# Side-chain requirements of a minibinder against S-adenosylmethionine decarboxylase proenzyme

A binding site built mainly from β-strands poses a twofold chemical problem. Its available backbone groups need hydrogen-bond partners in precise register, while its side chains, here a mixture of aliphatic, aromatic and charged groups, need a complementary surface. The target is S-adenosylmethionine decarboxylase proenzyme, and the binder is a 68-residue miniprotein. All structures and binding effects described here are computed predictions rather than measurements.

Target sequence: MTSSSSPASTAPPAHSAYGVHIAMECRGCRAELLTNREALGAALREAATIAGATVVDSLLHQYNPAGLSGVVVIQESHLAIHTWPEIGYASFDIYTCGQPEIAEKIAQELLKRFQPEKTTRTLLHRQPPEE

Starting binder: GGRINFTIIPRPIKEKGGKSMRLEIEVTISWDEEDPPSEQDKKDVKEMIDRVDKIFQEEFEKYVKENQ

Predicted starting complex, target first:
């Protein structure tokens, strides 16, 4: 009788030195989400939670006359946003340590909520330099 | 006033000469010189970044302790 050893995960563990960074530039986003601090914070936390991240905290700053910057801290790292409501633009940075699937799921949940007309994306892999 | 753009990059790094890990936070801050932020905005964003830094350090310390 042969049996395989238990499968090992190929993904790095949470909080590893290896990471994935998705940068998204979104045009034509829903205006309410770009101007309302409470609505934006809720949308960000919900996107992270549905994607399977554990939200630790969220912090948002509202500019005069318009625009928001914010960070949602998750156990797997963080996500950040900056908004320009006057042109319907939001920029997102999604950092996760070790689990690129979570970063991608967060990106998809954000796209569902912000409904941009046009998105550009950059994917970066991060790791320590070789010694 | 204008907006402050920032990027926060936490980096776990190995303690020099040791086996322990520590967390280094790189923060990049910029703004449009033609539409500069107010002094209150600069203060508020700095306070936000300081709070984020503290949260990162606390979560990282928990991680390191749990994996010793």
């Amino acid at each position: 009788m042969t049996s395989s050893s238990s499968p090992a995960s190929t993904a790095p563990p949470a909080h590893s030195a290896y990471g994935v960074h998705i940068a998204m530039e979104c045009r034509g986003c829903r205006a309410e989400l770009l101007t309302n601090r409470e609505a934006l914070g809720a949308a960000l936390r919900e996107a992270a939670t549905i994607a399977g991240a554990t939200v630790v905290d969220s912090l948002l700053h509202q500019y005069n006359p318009a625009g928001l910057s914010g960070v949602v801290v998750i156990q797997e790292s963080h996500l950040a946003i900056h908004t320009w409501p006057e042109i319907g633009y939001a920029s997102f940075d999604i950092y996760t340590c070790g689990q690129p699937e979570i970063a991608e799921k967060i990106a998809q949940e954000l796209l569902k909520r912000f409904q941009p007309e046009k998105t550009t994306r950059t994917l970066l892999h991060r790791q320590p330099p070789e010694e | 006033g204008g907006r402050i753009n920032f990027t926060i990059i936490p980096r776990p790094i190995k303690e020099k000469g040791g086996k322990s890990m520590r967390l280094e936070i790189e923060v990049t801050i910029s703004w449009d010189e033609e539409d500069p932020p107010s002094e209150q905005d600069k203060k508020d964003v700095k306070e936000m970044i300081d709070r984020v830094d503290k949260i990162f350090q606390e979560e990282f310390e928990k991680y390191v302790k749990e994996n010793q």

In the starting model, the binder's N-terminal loop lies against target Y63 and W84, and the strand that follows makes backbone hydrogen bonds to target H82 and H78. The binder's helix covers target H61, L59, V71 and V73. Each mutant is compared with the baseline, the best design up to that point, and an edit is carried forward only if it improves the prediction.

## 1. F56→L

After F56→L, the binder is predicted to bind far more loosely. In the baseline, this helix residue rests its ring against target V73 and H78. Leucine is also hydrophobic, but it is smaller and has no flat face, and the mutant cannot be placed reliably on the target. This version of the binder may depend on the ring to seat its helix, and F56 stays.

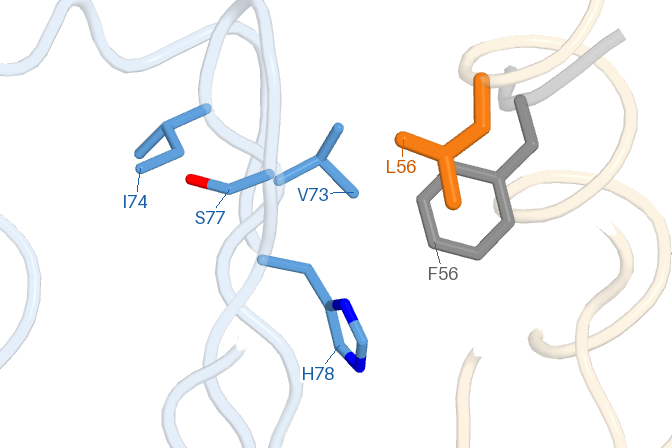
Binder edit F56→L, with the old side chain in gray, the new one in orange, and target V73, I74, S77 and H78 in blue. These views use one predicted model apiece and draw its polar contacts as dashes; some don't hold up in repeat predictions, and the text doesn't count them.

## 2. F6→M

Introduce F6→M and the prediction is no appreciable shift in binding. On the binder's strand, F6 touches target S69, V71 and H82 and makes a backbone hydrogen bond to H82. Methionine keeps both interactions with H82 but loses those with S69 and V71. A long nonpolar side chain seems an adequate substitute for the ring, but the edit is not adopted.

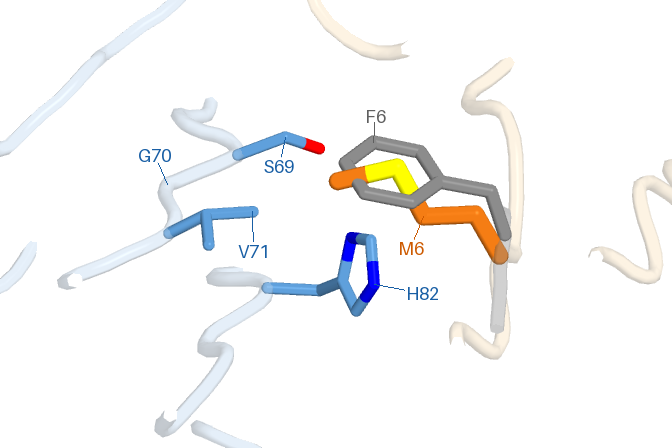
Binder edit F6→M beside target S69, G70, V71 and H82.

## 3. V45→A

Here V45→A keeps predicted binding steady. Valine on the binder's helix touches target H61 and Y63, whereas the shorter alanine makes no lasting contact. The loss may cost little because binder D41 also engages both residues in the baseline. V45 is retained.

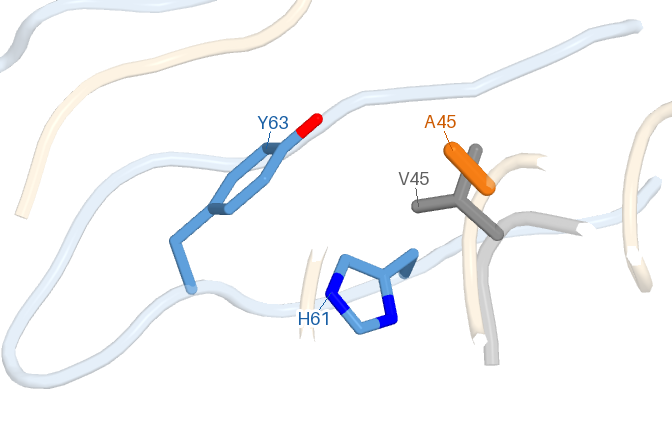
Binder edit V45→A with target H61 and Y63.

## 4. S20→N

The S20→N substitution greatly enhances predicted affinity for the target. Neither serine nor asparagine at this binder loop position touches the target consistently, although elsewhere binder F56 gains a contact with target S77. Asparagine readily adopts turn conformations and might influence the fold, but the contacts do not explain so large a gain. This mutant becomes the baseline.

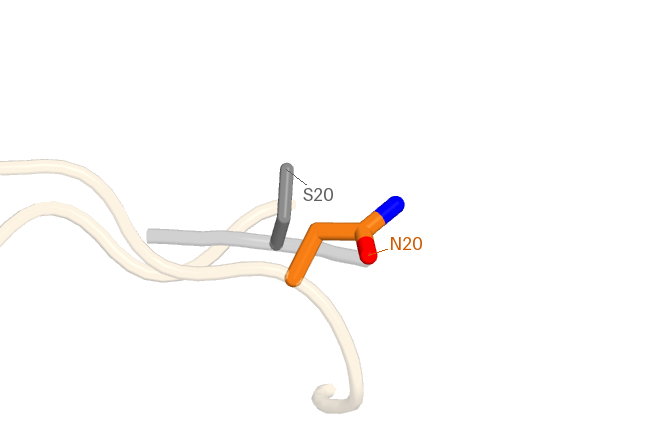
Binder edit S20→N, with no target residue near enough to be shown.

## 5. F56→L

In silico, F56→L on the baseline carrying N20 should sharply lower affinity for the target. The phenylalanine it replaces now contacts target V73, S77 and H78, and with leucine no dependable bound arrangement emerges. The ring again appears to support docking in this sequence context, and the edit is discarded.

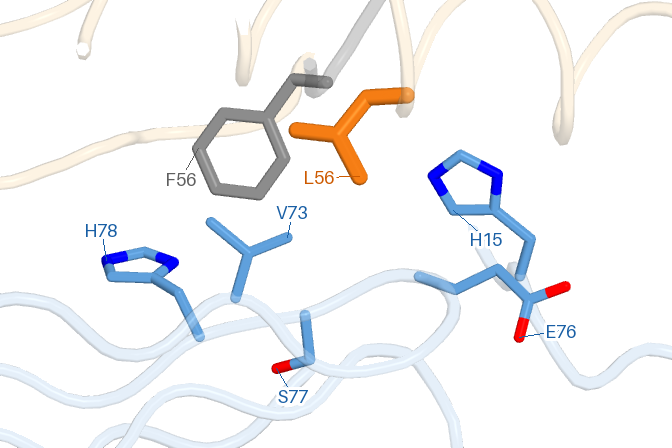
Binder edit F56→L among target V73, E76, S77 and H78.

## 6. N5→P

Modeling suggests that, upon N5→P, the binder gains affinity for the target. Asparagine, in the loop just before the binder's strand, only grazes target H82 and W84, whereas proline sits against both. Elsewhere, binder M48 gains a contact with target H61, and binder F56 loses its contact with target S77.

Proline's ring suits aromatic faces, and its restricted backbone may also hold the loop near its bound shape. Either effect could contribute. The baseline now carries S20→N + N5→P.

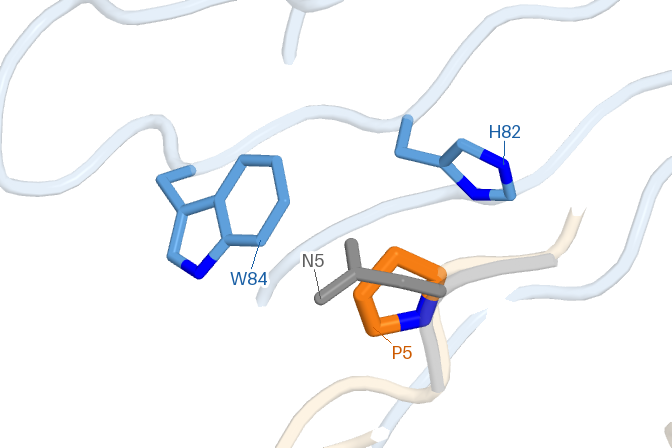
Binder edit N5→P next to target H82 and W84.

## 7. K14→P

After K14→P, the binder is expected to bind much as before. This position lies farther along the binder's strand, where neither lysine nor proline has a persistent target partner. Proline often disrupts strands, but it seems tolerated this far from the interface. The baseline keeps K14.

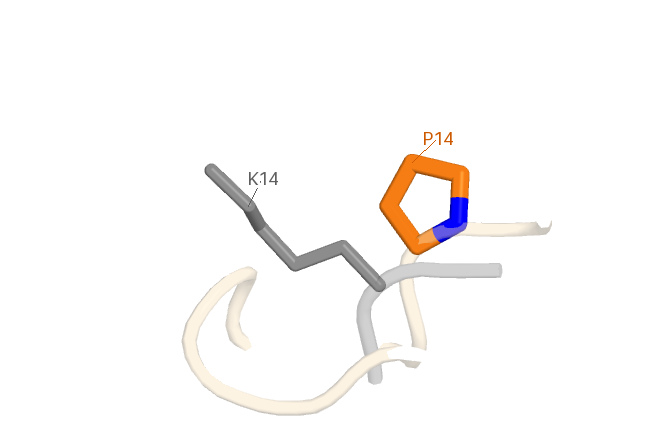
Binder edit K14→P, with no target residue within drawing distance.

## 8. I9→P

Introduce I9→P and the result is a steep decline in predicted binding. Binder I9 leans on target Y95 in the baseline, while the mutant has no credible docked structure. Proline removes a backbone NH and constrains the chain right beside binder I8, whose backbone hydrogen-bonds to target H78. Distortion of this part of the strand is therefore a plausible cause, and the edit is rejected.

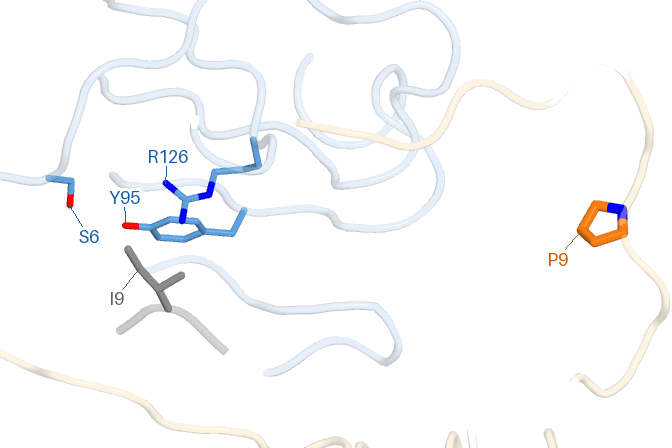
Binder edit I9→P, with the mutant overlaid on the earlier design's pose near target S6, Y95 and R126.

## 9. F6→S

Here F6→S lowers computed binding severely. The ring that meets target S69, V71 and H82 gives way to a small polar group, and the binder's placement becomes uncertain. Since methionine is tolerated, the position probably needs nonpolar bulk more than aromaticity. Serine could in principle still make the backbone hydrogen bond, which suggests that this bond alone is insufficient. F6 remains.

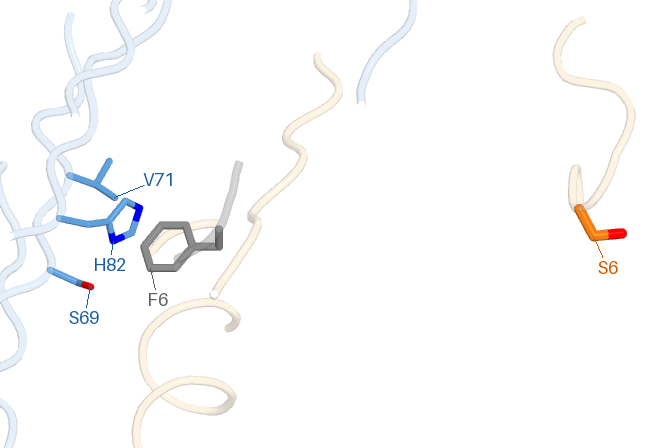
Binder edit F6→S, with the mutant superimposed on the earlier design's pose beside target S69, V71 and H82.

## 10. F56→L

The F56→L substitution, made on the S20→N + N5→P baseline, enhances predicted affinity for the target. Leucine gives up the ring's contacts with target V73 and H78 and touches target S77 instead. New interactions appear elsewhere: binder I8 settles against target H78, binder P10 meets target Y95, and binder R51 forms a salt bridge with target D57.

This mutant differs from mutant 5 only by N5→P, so the reversal depends on that proline. One interpretation is that a better-anchored loop makes the ring dispensable, letting the strand and helix adjust around a smaller side chain. The edit joins the baseline.

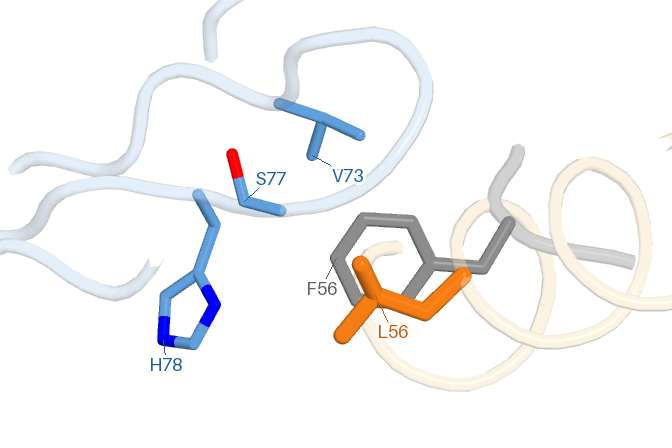
Binder edit F56→L alongside target V73, S77 and H78.

## 11. I9→Y

In silico, I9→Y should not noticeably alter affinity for the target. In the current baseline, binder I9 only brushes target R126, while tyrosine reaches target Y95. The aromatic contact brings no evident benefit, which supports the inference that proline's penalty here arises from the backbone. I9 is kept.

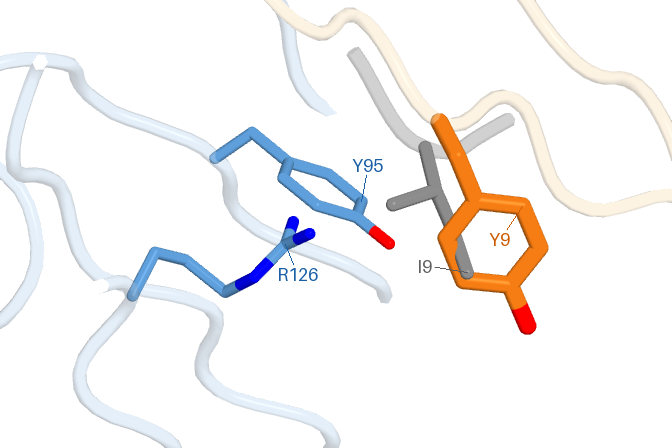
Binder edit I9→Y near target Y95 and R126.

## 12. R3→H

Modeling suggests that, upon R3→H, the binder retains its affinity for the target. Arginine in the binder's N-terminal loop lies against target Y63 and W84, hydrogen-bonds to the backbone of target T83 and forms a salt bridge with target E86. Histidine keeps the W84 and T83 interactions, loses Y63, and meets E86 through a hydrogen bond. This partial imitation appears sufficient but offers no gain, so R3 stays.

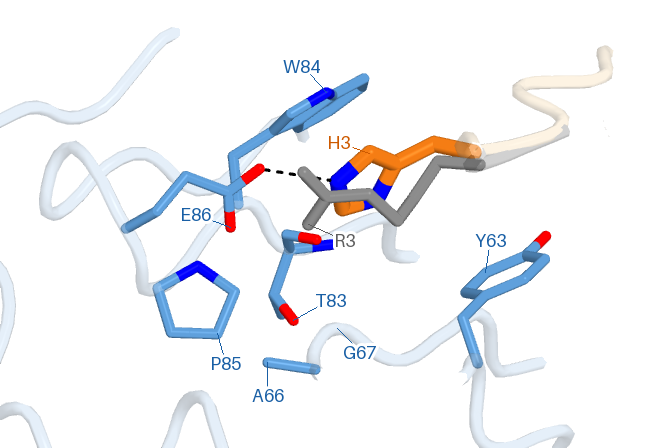
Binder edit R3→H with target residues including Y63, T83, W84 and E86.

## 13. Y63→M

After Y63→M, the binder is predicted to bind about as well as before. This is the binder's own Y63, late in its helix and distinct from target Y63. Neither tyrosine nor methionine maintains contact with the target, consistent with the neutral result. The baseline is unchanged.

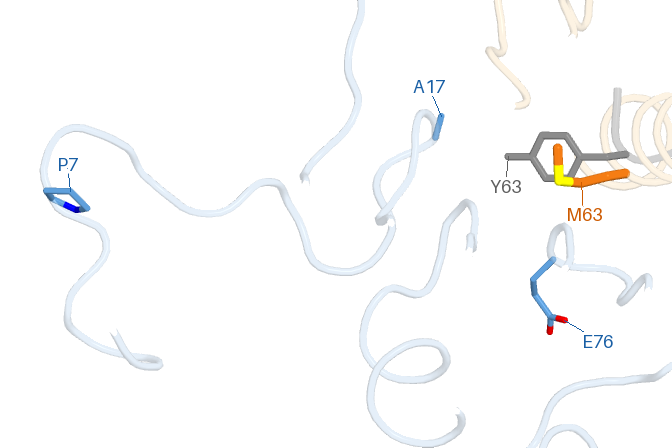
Binder edit Y63→M with target P7, A17 and E76.

## 14. L56→M

Introduce L56→M and no real shift in binding is expected. Leucine touches target S77, whereas flexible methionine reaches target V73 and H78, the former partners of phenylalanine. In this background, either medium-sized nonpolar residue seems to serve despite their different contacts. L56 is retained.

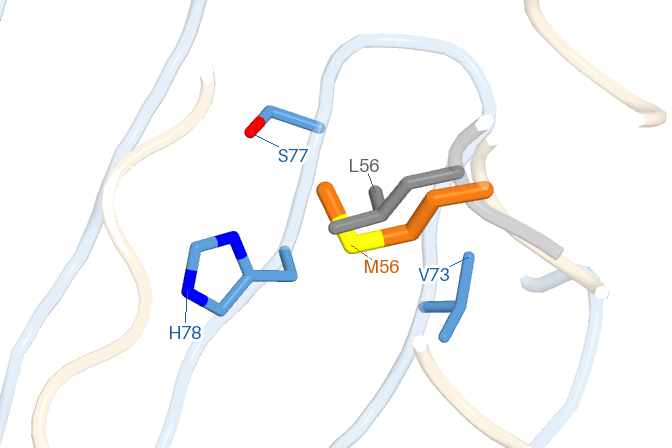
Binder edit L56→M beside target V73, S77 and H78.

## 15. R3→V

Here R3→V holds modeled binding steady. Valine preserves the contacts with target Y63 and W84 but forfeits the hydrogen bond to target T83 and the salt bridge with target E86. A backbone hydrogen bond between binder G1 and target N64 also disappears. These polar interactions may yield little net benefit because water competes for the same groups. The edit is not carried forward.

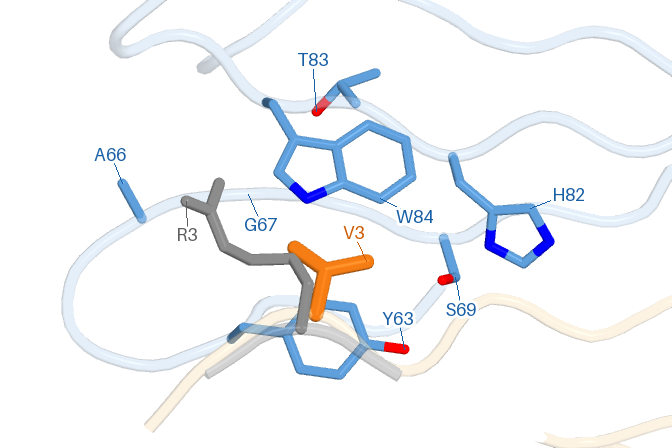
Binder edit R3→V with target residues including Y63, H82, T83 and W84.

## 16. N67→Q

The N67→Q substitution is essentially neutral with respect to predicted affinity. It lengthens an amide side chain by one methylene group at the end of the binder's helix, where neither residue engages the target persistently. N67 stays.

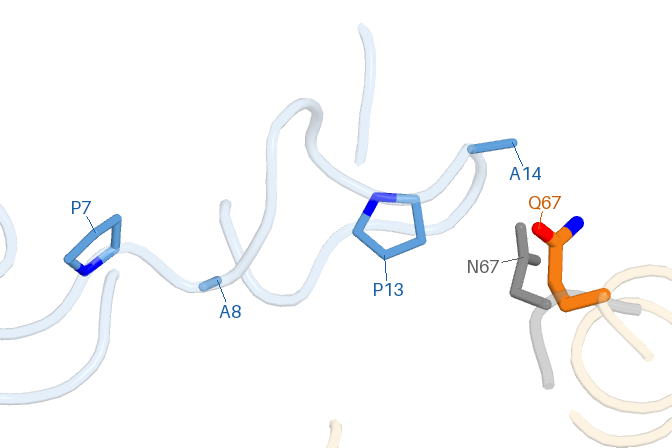
Binder edit N67→Q with target P7, A8, P13 and A14.

## The resulting design and what the site favors

The best design carries N5→P + S20→N + F56→L. Its interface is modeled with confidence, and it is predicted to bind far better than the starting binder.

Final binder: GGRIPFTIIPRPIKEKGGKNMRLEIEVTISWDEEDPPSEQDKKDVKEMIDRVDKILQEEFEKYVKENQ

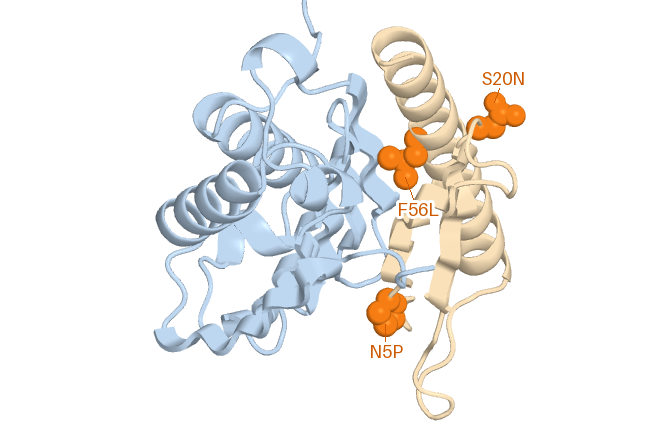
The whole final complex, with the target in pale blue, the binder in pale orange and the side chains that differ from the start as orange spheres.

The predictions favor a binder whose loop and strand sit closely against the target's aromatic residues. They prefer proline to asparagine at binder position 5, facing target H82 and W84, and call for a bulky nonpolar residue, phenylalanine or methionine, at position 6. The backbones of binder positions 6 and 8 hydrogen-bond to target H82 and H78. Binder position 3 need not be charged, since arginine, histidine and valine all reach target W84 and fare alike.

Along the helix, binder M48, V52 and I55 cover target L59, V71 and V73, flanked by binder D41 and R51, which pair with target H61 and D57. These roles are modeled but untested by edits. At binder position 56, the predictions favor phenylalanine over leucine until P5 is present, and leucine or methionine thereafter. They also strongly favor asparagine over serine at binder position 20, for reasons the contacts leave open, and are indifferent to the edits tried at positions 14, 45, 63 and 67.

The changes to avoid in the binder, according to these predictions, are a small polar residue at position 6, proline at position 9, and leucine at position 56 without proline at position 5.